Target, the bacterial His-Xaa-Ser system protein HxsD: MLERVISFDPAAYSLETIQRAAYRYIDKFSIGFNVKEASIDCILQFDKEVDDLDGVIQDFRKEVLDQHLRARIAKETESIRHLILAHAFSRTGLV

Starting antibody Fv: VH: QVQLVQSGAEVKKPGASVKVSCKAFGYGVDSLPIHWVRQAPGQGLEWVGWIILKSGRTNYAQKFQGRVTMTRDTSISTAYMELSRLRSDDTAVYYCARFDPDILAADIWGQGTMVTVSS VL: DIQMTQSPSSVSASVGDRVTIACRASESIGSLLNWYQQRPGKAPQLLIYAASNLHSGVPSRFSGSGSGTDFTLTINSLQPEDFATYYCQQSQSWSTTFGGGTKLEIK

This is the structural model for those sequences.
Amino acid sequence: MLERVISFDPAAYSLETIQRAAYRYIDKFSIGFNVKEASIDCILQFDKEVDDLDGVIQDFRKEVLDQHLRARIAKETESIRHLILAHAFSRTGLV
Amino acid sequence: QVQLVQSGAEVKKPGASVKVSCKAFGYGVDSLPIHWVRQAPGQGLEWVGWIILKSGRTNYAQKFQGRVTMTRDTSISTAYMELSRLRSDDTAVYYCARFDPDILAADIWGQGTMVTVSS
Amino acid sequence: DIQMTQSPSSVSASVGDRVTIACRASESIGSLLNWYQQRPGKAPQLLIYAASNLHSGVPSRFSGSGSGTDFTLTINSLQPEDFATYYCQQSQSWSTTFGGGTKLEIK
């Protein structure tokens, strides 16, 4: 069993976002968390036969960022859709 | 859309084994964990473990390590939980549940399988 | 292993009451805390995920709060269908655990 610790800033990323990313790797590593005030430490445990362990870790880091950006983009898109619908209804209702 | 259908009730003697099935219907369930959770009569929920249908990878609660075996048959999208060396305190309803990674919770539950262990 | 402690183990209340149920984790779990409702003879049903998000179809009289180690479920204006057992569950670990449950009974 190989173990690696990687850390995220809790001001930037929630534990929820990190777990959403981690679930995409449920077949590649096990993950534990040590949540501190200034740090979310992820303890990754790999089976002994993992090729390119460092590459998997970098892909996981990218997925955490991607999950964060997807959630943020989804909120911004929702607001724009609501604005478009409000504008359309406003014009039809003023008749 | 996602549905979990479990096998019927079982009555077993102490020392025997039981194998409960959980058939999954719906898109995308084979890459996600199927959890097993039991509930003794009048008691709370107790996590047993999970299995991923596609890979067969498992994770067991420490309490059941050495007595539980989870397997699957990918051709029929079915997970199995086998509990060996049964004791009377293994009498419980055994549930399977799907864990949704987008909400990080068990949102779909099977109907439960009553397993009774008695002399 | 993360231990989940629920309190109280049971509570008696009347229709219309406000009820608060507590759940404590043995270590920080962020907001990765779920609440389930189980009616007698039925499988559990998800109420709240990630501490405070209502699952689809759950009435707004249910609310959840907390982060870290201390969490609460609140039911405002209790209805007859709310008399059930409530369980918290941590999902911070892939070896998930449940609280011991809180049985809500009609007074």

The site was a helical stretch of the target from Leu15 to Asp27, plus the adjoining loop and strand out to Phe33. Heavy-chain Pro33, Phe99, Pro101 and Leu104 gathered around target Tyr23, while CDR-H2 met the Ile26 end. The light chain covered the Leu15 end, and its Trp94 reached across helix and strand. Numbering is sequential along each chain. All structures and binding changes here were computed rather than measured.

## Light-chain S91V

Versus the starting design, light-chain S91V was predicted to bind better. Ser91, in CDR-L3, had only grazed target Gln19, whereas valine made a backbone hydrogen bond to it. Since valine's side chain cannot hydrogen-bond, it may have helped by positioning the loop. This variant became the parent.

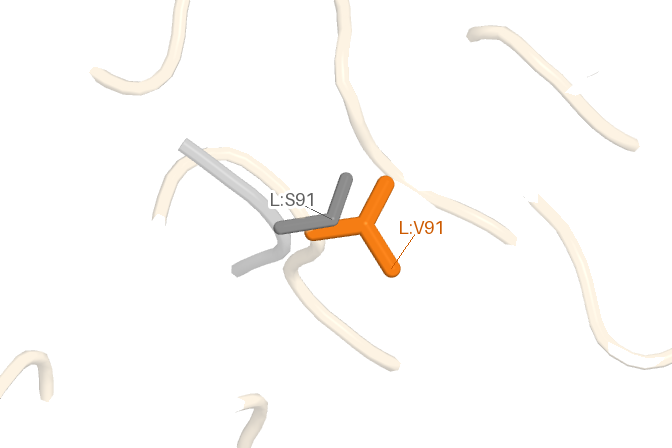
Light-chain S91V, with the old side chain gray and the new one orange; target residues, blue in the close-ups, are too distant to appear here. Here and below, any dashes link polar atoms that lie close in one sampled model; only those that persist from model to model count as bonds in the text.

## Heavy-chain F99Y

With heavy-chain F99Y, modelled binding suffered. Either ring at this CDR-H3 position lay against target Tyr23. Other heavy-chain packing shifted, however, and light-chain Val91 lost its bond to target Gln19, suggesting that accommodating the hydroxyl disturbed the fit.

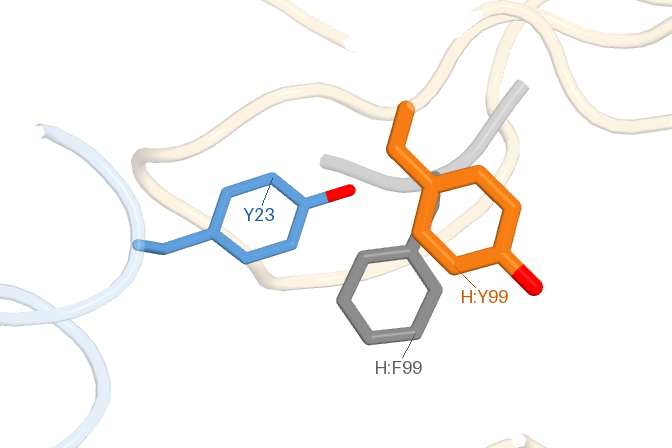
Heavy-chain F99Y beside target Tyr23.

## Light-chain L32V

Compared with the parent, light-chain L32V showed a loss of predicted affinity. The CDR-L1 leucine had touched target Leu15 and Glu16; valine touched Glu16 and Gln19. Light-chain Gln92 and Trp94 also lost their hydrogen bonds to target Gln19. Leucine's longer reach probably helped seat the light chain.

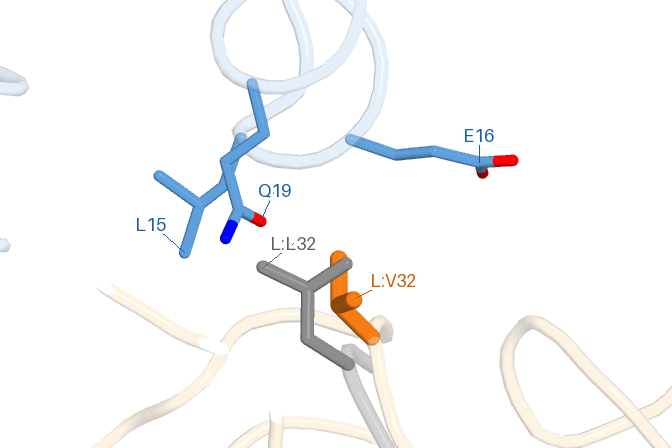
Light-chain L32V with target Leu15, Glu16 and Gln19.

## Light-chain W94R

If light-chain W94R was made, binding was expected to be far poorer. The CDR-L3 tryptophan had hydrogen-bonded to target Gln19 and covered Ala22, Tyr23, Ile26, Ser30 and Ile31. The variant could not be placed reliably, but a flexible, charged side chain presumably suited this largely nonpolar patch badly.

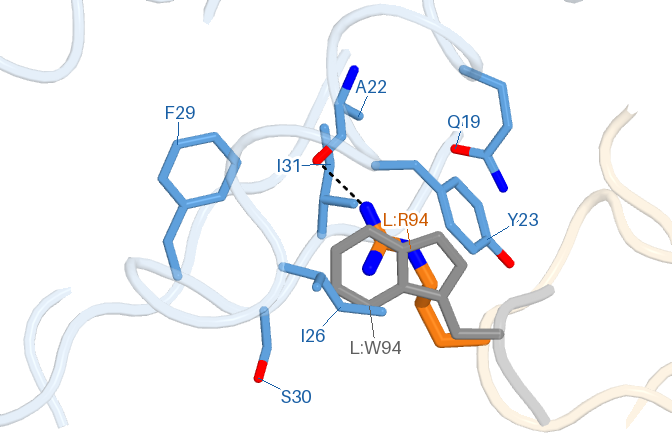
Light-chain W94R with target residues including Gln19, Tyr23, Ile26 and Ile31.

## Heavy-chain P33L and light-chain Q92V

The model estimated that heavy-chain P33L with light-chain Q92V diminished binding. In CDR-H1, Leu33 kept proline's contact with target Tyr23 and added Ile26. In CDR-L3, Val92 retained the backbone bond to target Gln19 and the contact with Phe33. These contacts did not explain the loss, and neither substitution was tested alone.

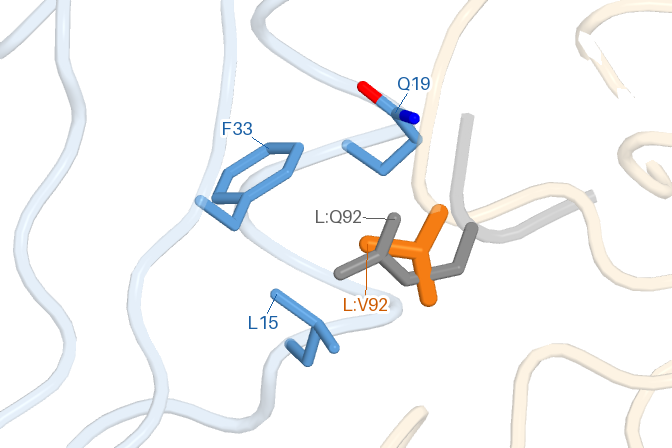
Light-chain Q92V with target Leu15, Gln19 and Phe33.

## Heavy-chain L104H

Against the parent, heavy-chain L104H was predicted to bind far worse. This CDR-H3 leucine had rested along the target helix on Glu16, Gln19, Arg20 and Tyr23. Histidine gave no trustworthy pose. Despite their polar tips, those target residues offer hydrocarbon surfaces, which probably favored leucine over a polar ring.

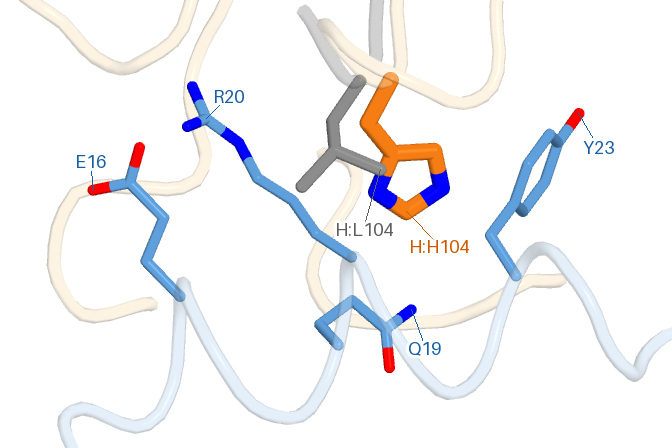
Heavy-chain L104H with target Glu16, Gln19, Arg20 and Tyr23.

## Heavy-chain S55N

As for heavy-chain S55N, computed binding fell sharply. The CDR-H2 serine had hydrogen-bonded to target Asp27, which asparagine hardly contacted. A new salt bridge from heavy-chain Asp102 to target Arg24 did not compensate. The larger amide may have been unable to fit where the hydroxyl had sat.

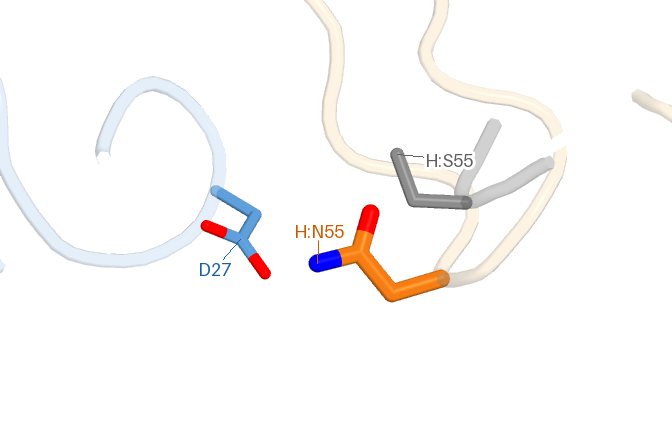
Heavy-chain S55N beside target Asp27.

## Heavy-chain D102L

Relative to the parent, heavy-chain D102L lost predicted affinity. This CDR-H3 position bonded to target Arg20 through its backbone both before and after, so the contacts gave no explanation. A negative charge may simply have been useful near target Arg20 and Arg24.

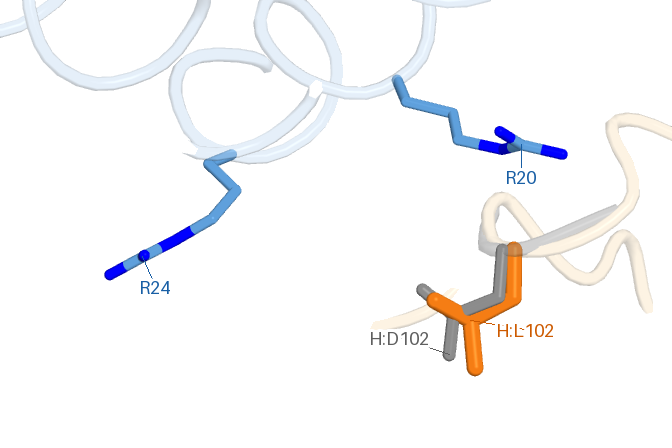
Heavy-chain D102L with target Arg20 and Arg24.

## Light-chain G30W and W94I

With light-chain G30W and W94I together, binding was expected to be poorer. In CDR-L1, Gly30 had only skimmed target Leu15, whereas tryptophan reached Ser14, Leu15 and Ile40. Light-chain Ile94 kept target Tyr23, Ile26 and Ser30 but lost Ala22, Ile31 and the Gln19 hydrogen bond. Heavy-chain Ser55 also lost its bond to target Asp27. The new packing apparently fell short of these losses, though the two effects could not be separated.

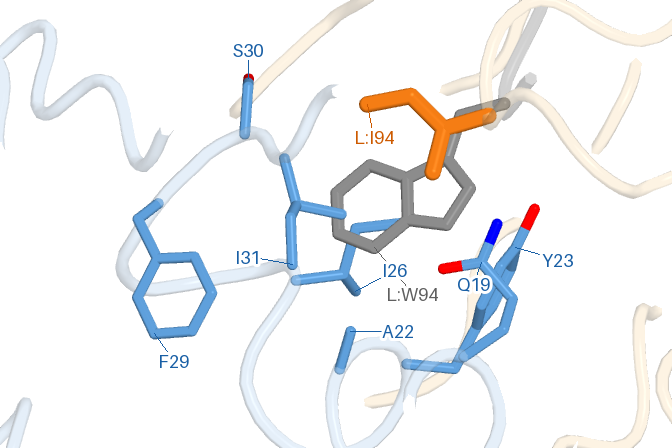
Light-chain W94I with target residues including Ala22, Tyr23, Ile26 and Ser30.

## Heavy-chain S55Y and L104D

By the model's estimate, heavy-chain S55Y with L104D greatly diminished binding. No dependable pose emerged. A bulky ring replaced the serine bonded to target Asp27, and a carboxylate replaced the leucine lying against target Glu16 and Tyr23. Crowding, charge repulsion or lost nonpolar packing could each have contributed.

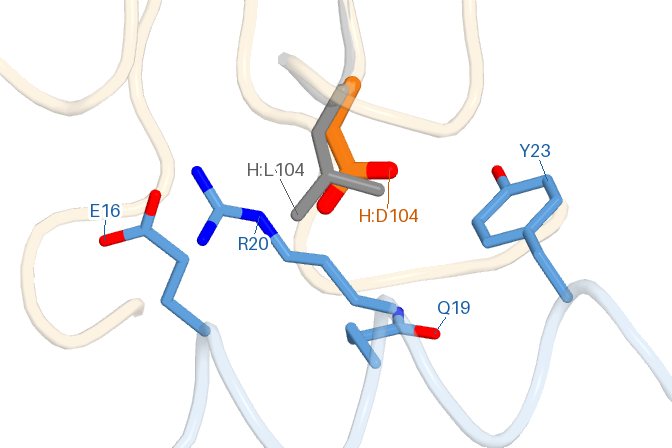
Heavy-chain L104D, laid onto the parent's pose, with target Glu16, Gln19, Arg20 and Tyr23.

## Light-chain W94L

Versus the parent, light-chain W94L was predicted to bind worse. Leucine still met target Tyr23, Ile26 and Ile31, but gave up Ala22, Ser30 and the hydrogen bond to Gln19. Hydrophobicity alone seemed insufficient without the indole's breadth and its NH donor.

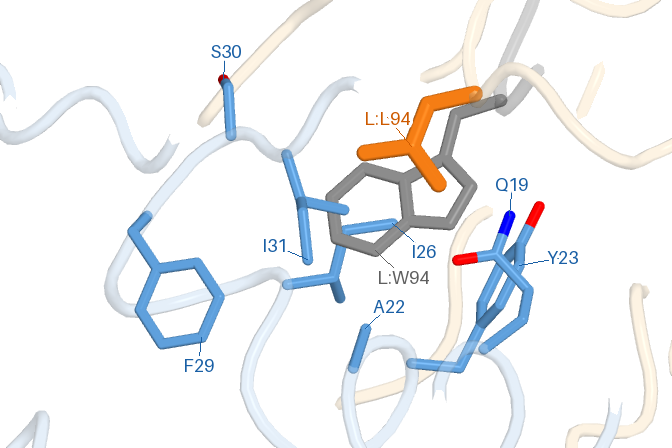
Light-chain W94L with target residues including Gln19, Tyr23, Ile26 and Ile31.

## Heavy-chain I52Y

With heavy-chain I52Y, modelled binding improved. The CDR-H2 isoleucine had contacted target Ile26, and tyrosine extended that contact to Asp27. Broader coverage of the end of the helix may have helped. This variant, which also carried light-chain S91V, became the parent.

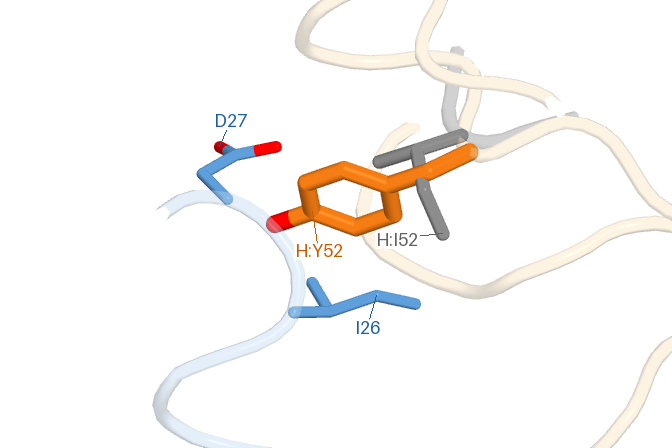
Heavy-chain I52Y with target Ile26 and Asp27.

## Light-chain I29R and W94S

Compared with the parent, the variant carrying light-chain I29R and W94S showed a large loss of predicted affinity. In CDR-L1, Ile29 had merely brushed target Leu15, and arginine only brushed Leu15 and Gln19. Light-chain Ser94 held no consistent target contact, while heavy-chain Leu104 came away from target Glu16 and Gln19. Losing the indole was a plausible cause, but the arginine could have contributed too.

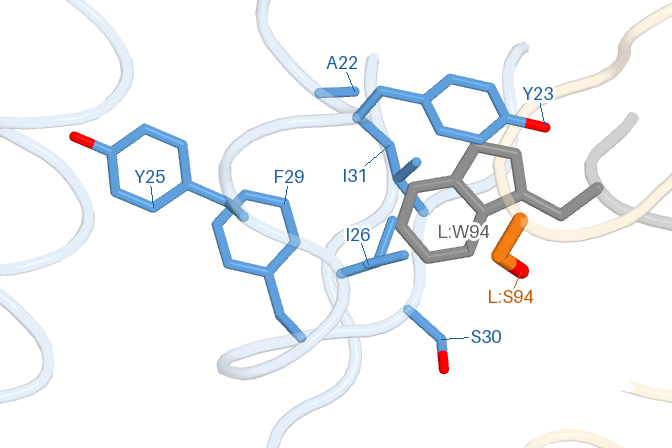
Light-chain W94S with target residues including Ala22, Tyr23, Ile26 and Ile31.

## Heavy-chain L104F and light-chain Q92S

If heavy-chain L104F was combined with light-chain Q92S, binding was expected to be much poorer. Phenylalanine touched the same helix residues as leucine. Serine kept the backbone bond to target Gln19 but no longer reached Phe33, and light-chain Leu32 lost target Glu16. Either an awkwardly fitting ring or thinner light-chain packing might have been responsible.

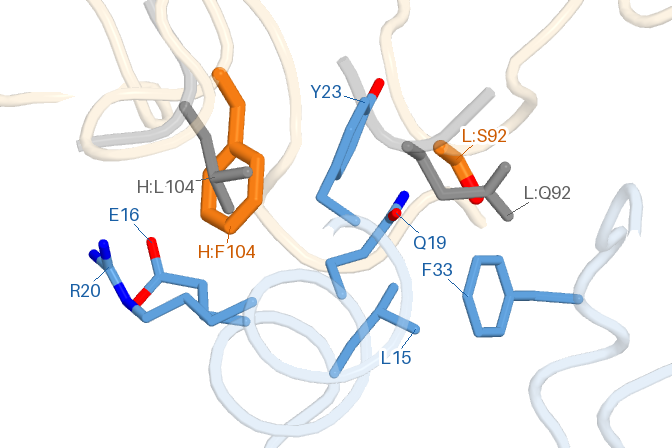
Heavy-chain L104F and light-chain Q92S with target Leu15, Glu16, Gln19, Arg20, Tyr23 and Phe33.

## Heavy-chain Y52D and light-chain Q92L

The model estimated that heavy-chain Y52D with light-chain Q92L boosted binding. Aspartate kept the contact with target Ile26 but not Asp27, against which heavy-chain Ser55 now packed. Leucine preserved the backbone bond to target Gln19 and touched Leu15 as well as Phe33, both natural partners for a nonpolar side chain. This comparison alone could not apportion the gain. Both substitutions were carried forward.

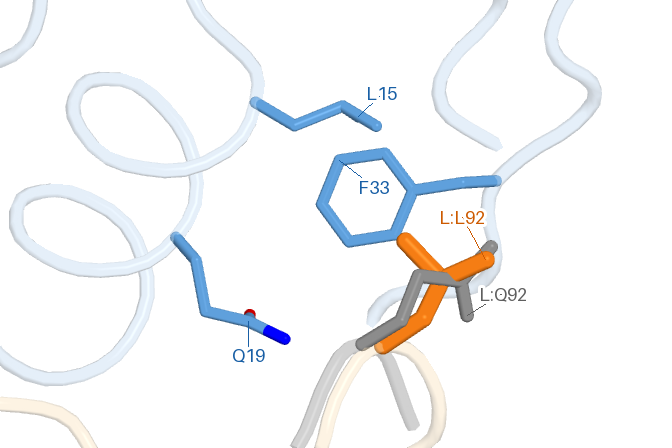
Light-chain Q92L with target Leu15, Gln19 and Phe33.

## Heavy-chain D52Y

Against the parent, heavy-chain D52Y was predicted to bind about equally well. Tyrosine regained target Asp27, while heavy-chain Ser55 and Arg57 lost their packing against target Asp27 and Phe29, respectively. With tyrosine and aspartate roughly interchangeable here, the preceding gain most likely came from light-chain Q92L. The parent kept its aspartate.

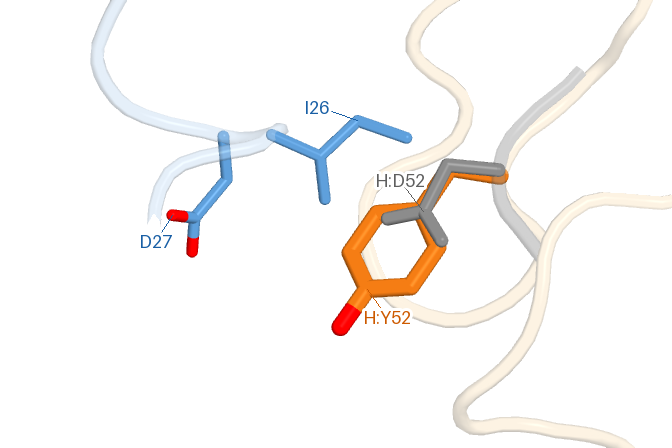
Heavy-chain D52Y with target Ile26 and Asp27.

## Light-chain W94Q

For light-chain W94Q, computed binding suffered. Glutamine kept the hydrogen bond to target Gln19, still touched Tyr23 and Ile31, and added a bond to the Ile31 backbone. It lost target Ala22, Ile26 and Ser30, along with the hydrogen bond tryptophan had made to Tyr23 in this parent. The new polar contact apparently could not replace a broad ring.

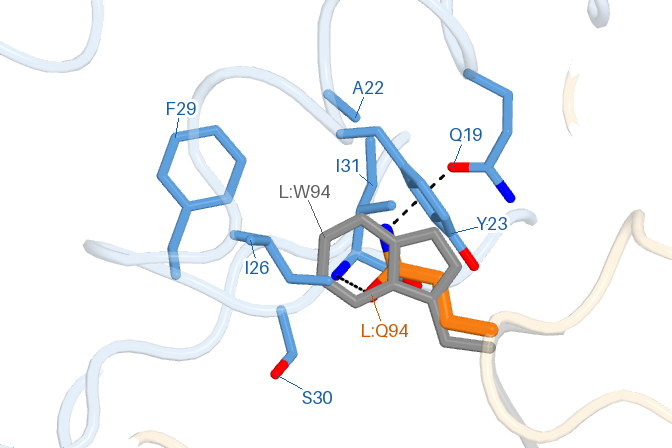
Light-chain W94Q with target residues including Gln19, Tyr23, Ile26 and Ile31.

## The best design and the target's preferences

The best design carried light-chain S91V and Q92L with heavy-chain I52D. It was predicted to bind far better than the start, with moderate confidence in the modelled interface.

Its sequence: VH: QVQLVQSGAEVKKPGASVKVSCKAFGYGVDSLPIHWVRQAPGQGLEWVGWIDLKSGRTNYAQKFQGRVTMTRDTSISTAYMELSRLRSDDTAVYYCARFDPDILAADIWGQGTMVTVSS VL: DIQMTQSPSSVSASVGDRVTIACRASESIGSLLNWYQQRPGKAPQLLIYAASNLHSGVPSRFSGSGSGTDFTLTINSLQPEDFATYYCQQVLSWSTTFGGGTKLEIK

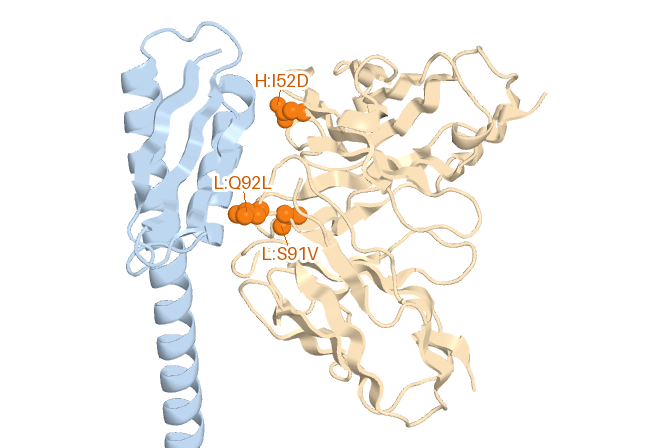
The whole final complex, with the target pale blue, the binder pale orange and the side chains that differ from the start as orange spheres.

On the light chain, the predictions favored tryptophan at position 94, spanning the target's helix and strand; every variant that replaced it fared worse. They also favored leucines at 32 and 92, long enough to reach target Leu15, and valine at 91, with the backbones of 91 and 92 bonding to target Gln19.

On the heavy chain, they favored leucine at 104 along the helix, phenylalanine at 99 against target Tyr23, a small serine at 55 beside target Asp27, and aspartate at 102 near target Arg20. Position 52 accepted tyrosine or aspartate. Heavy-chain Trp50, Arg57 and Pro101 also formed part of the interface, with Arg57 salt-bridged to target Asp47 in the best design, but they were never varied.

The predictions argued against shortening the light-chain contact residues, enlarging heavy-chain Ser55, and putting polar or charged side chains in place of heavy-chain Leu104 or light-chain Trp94.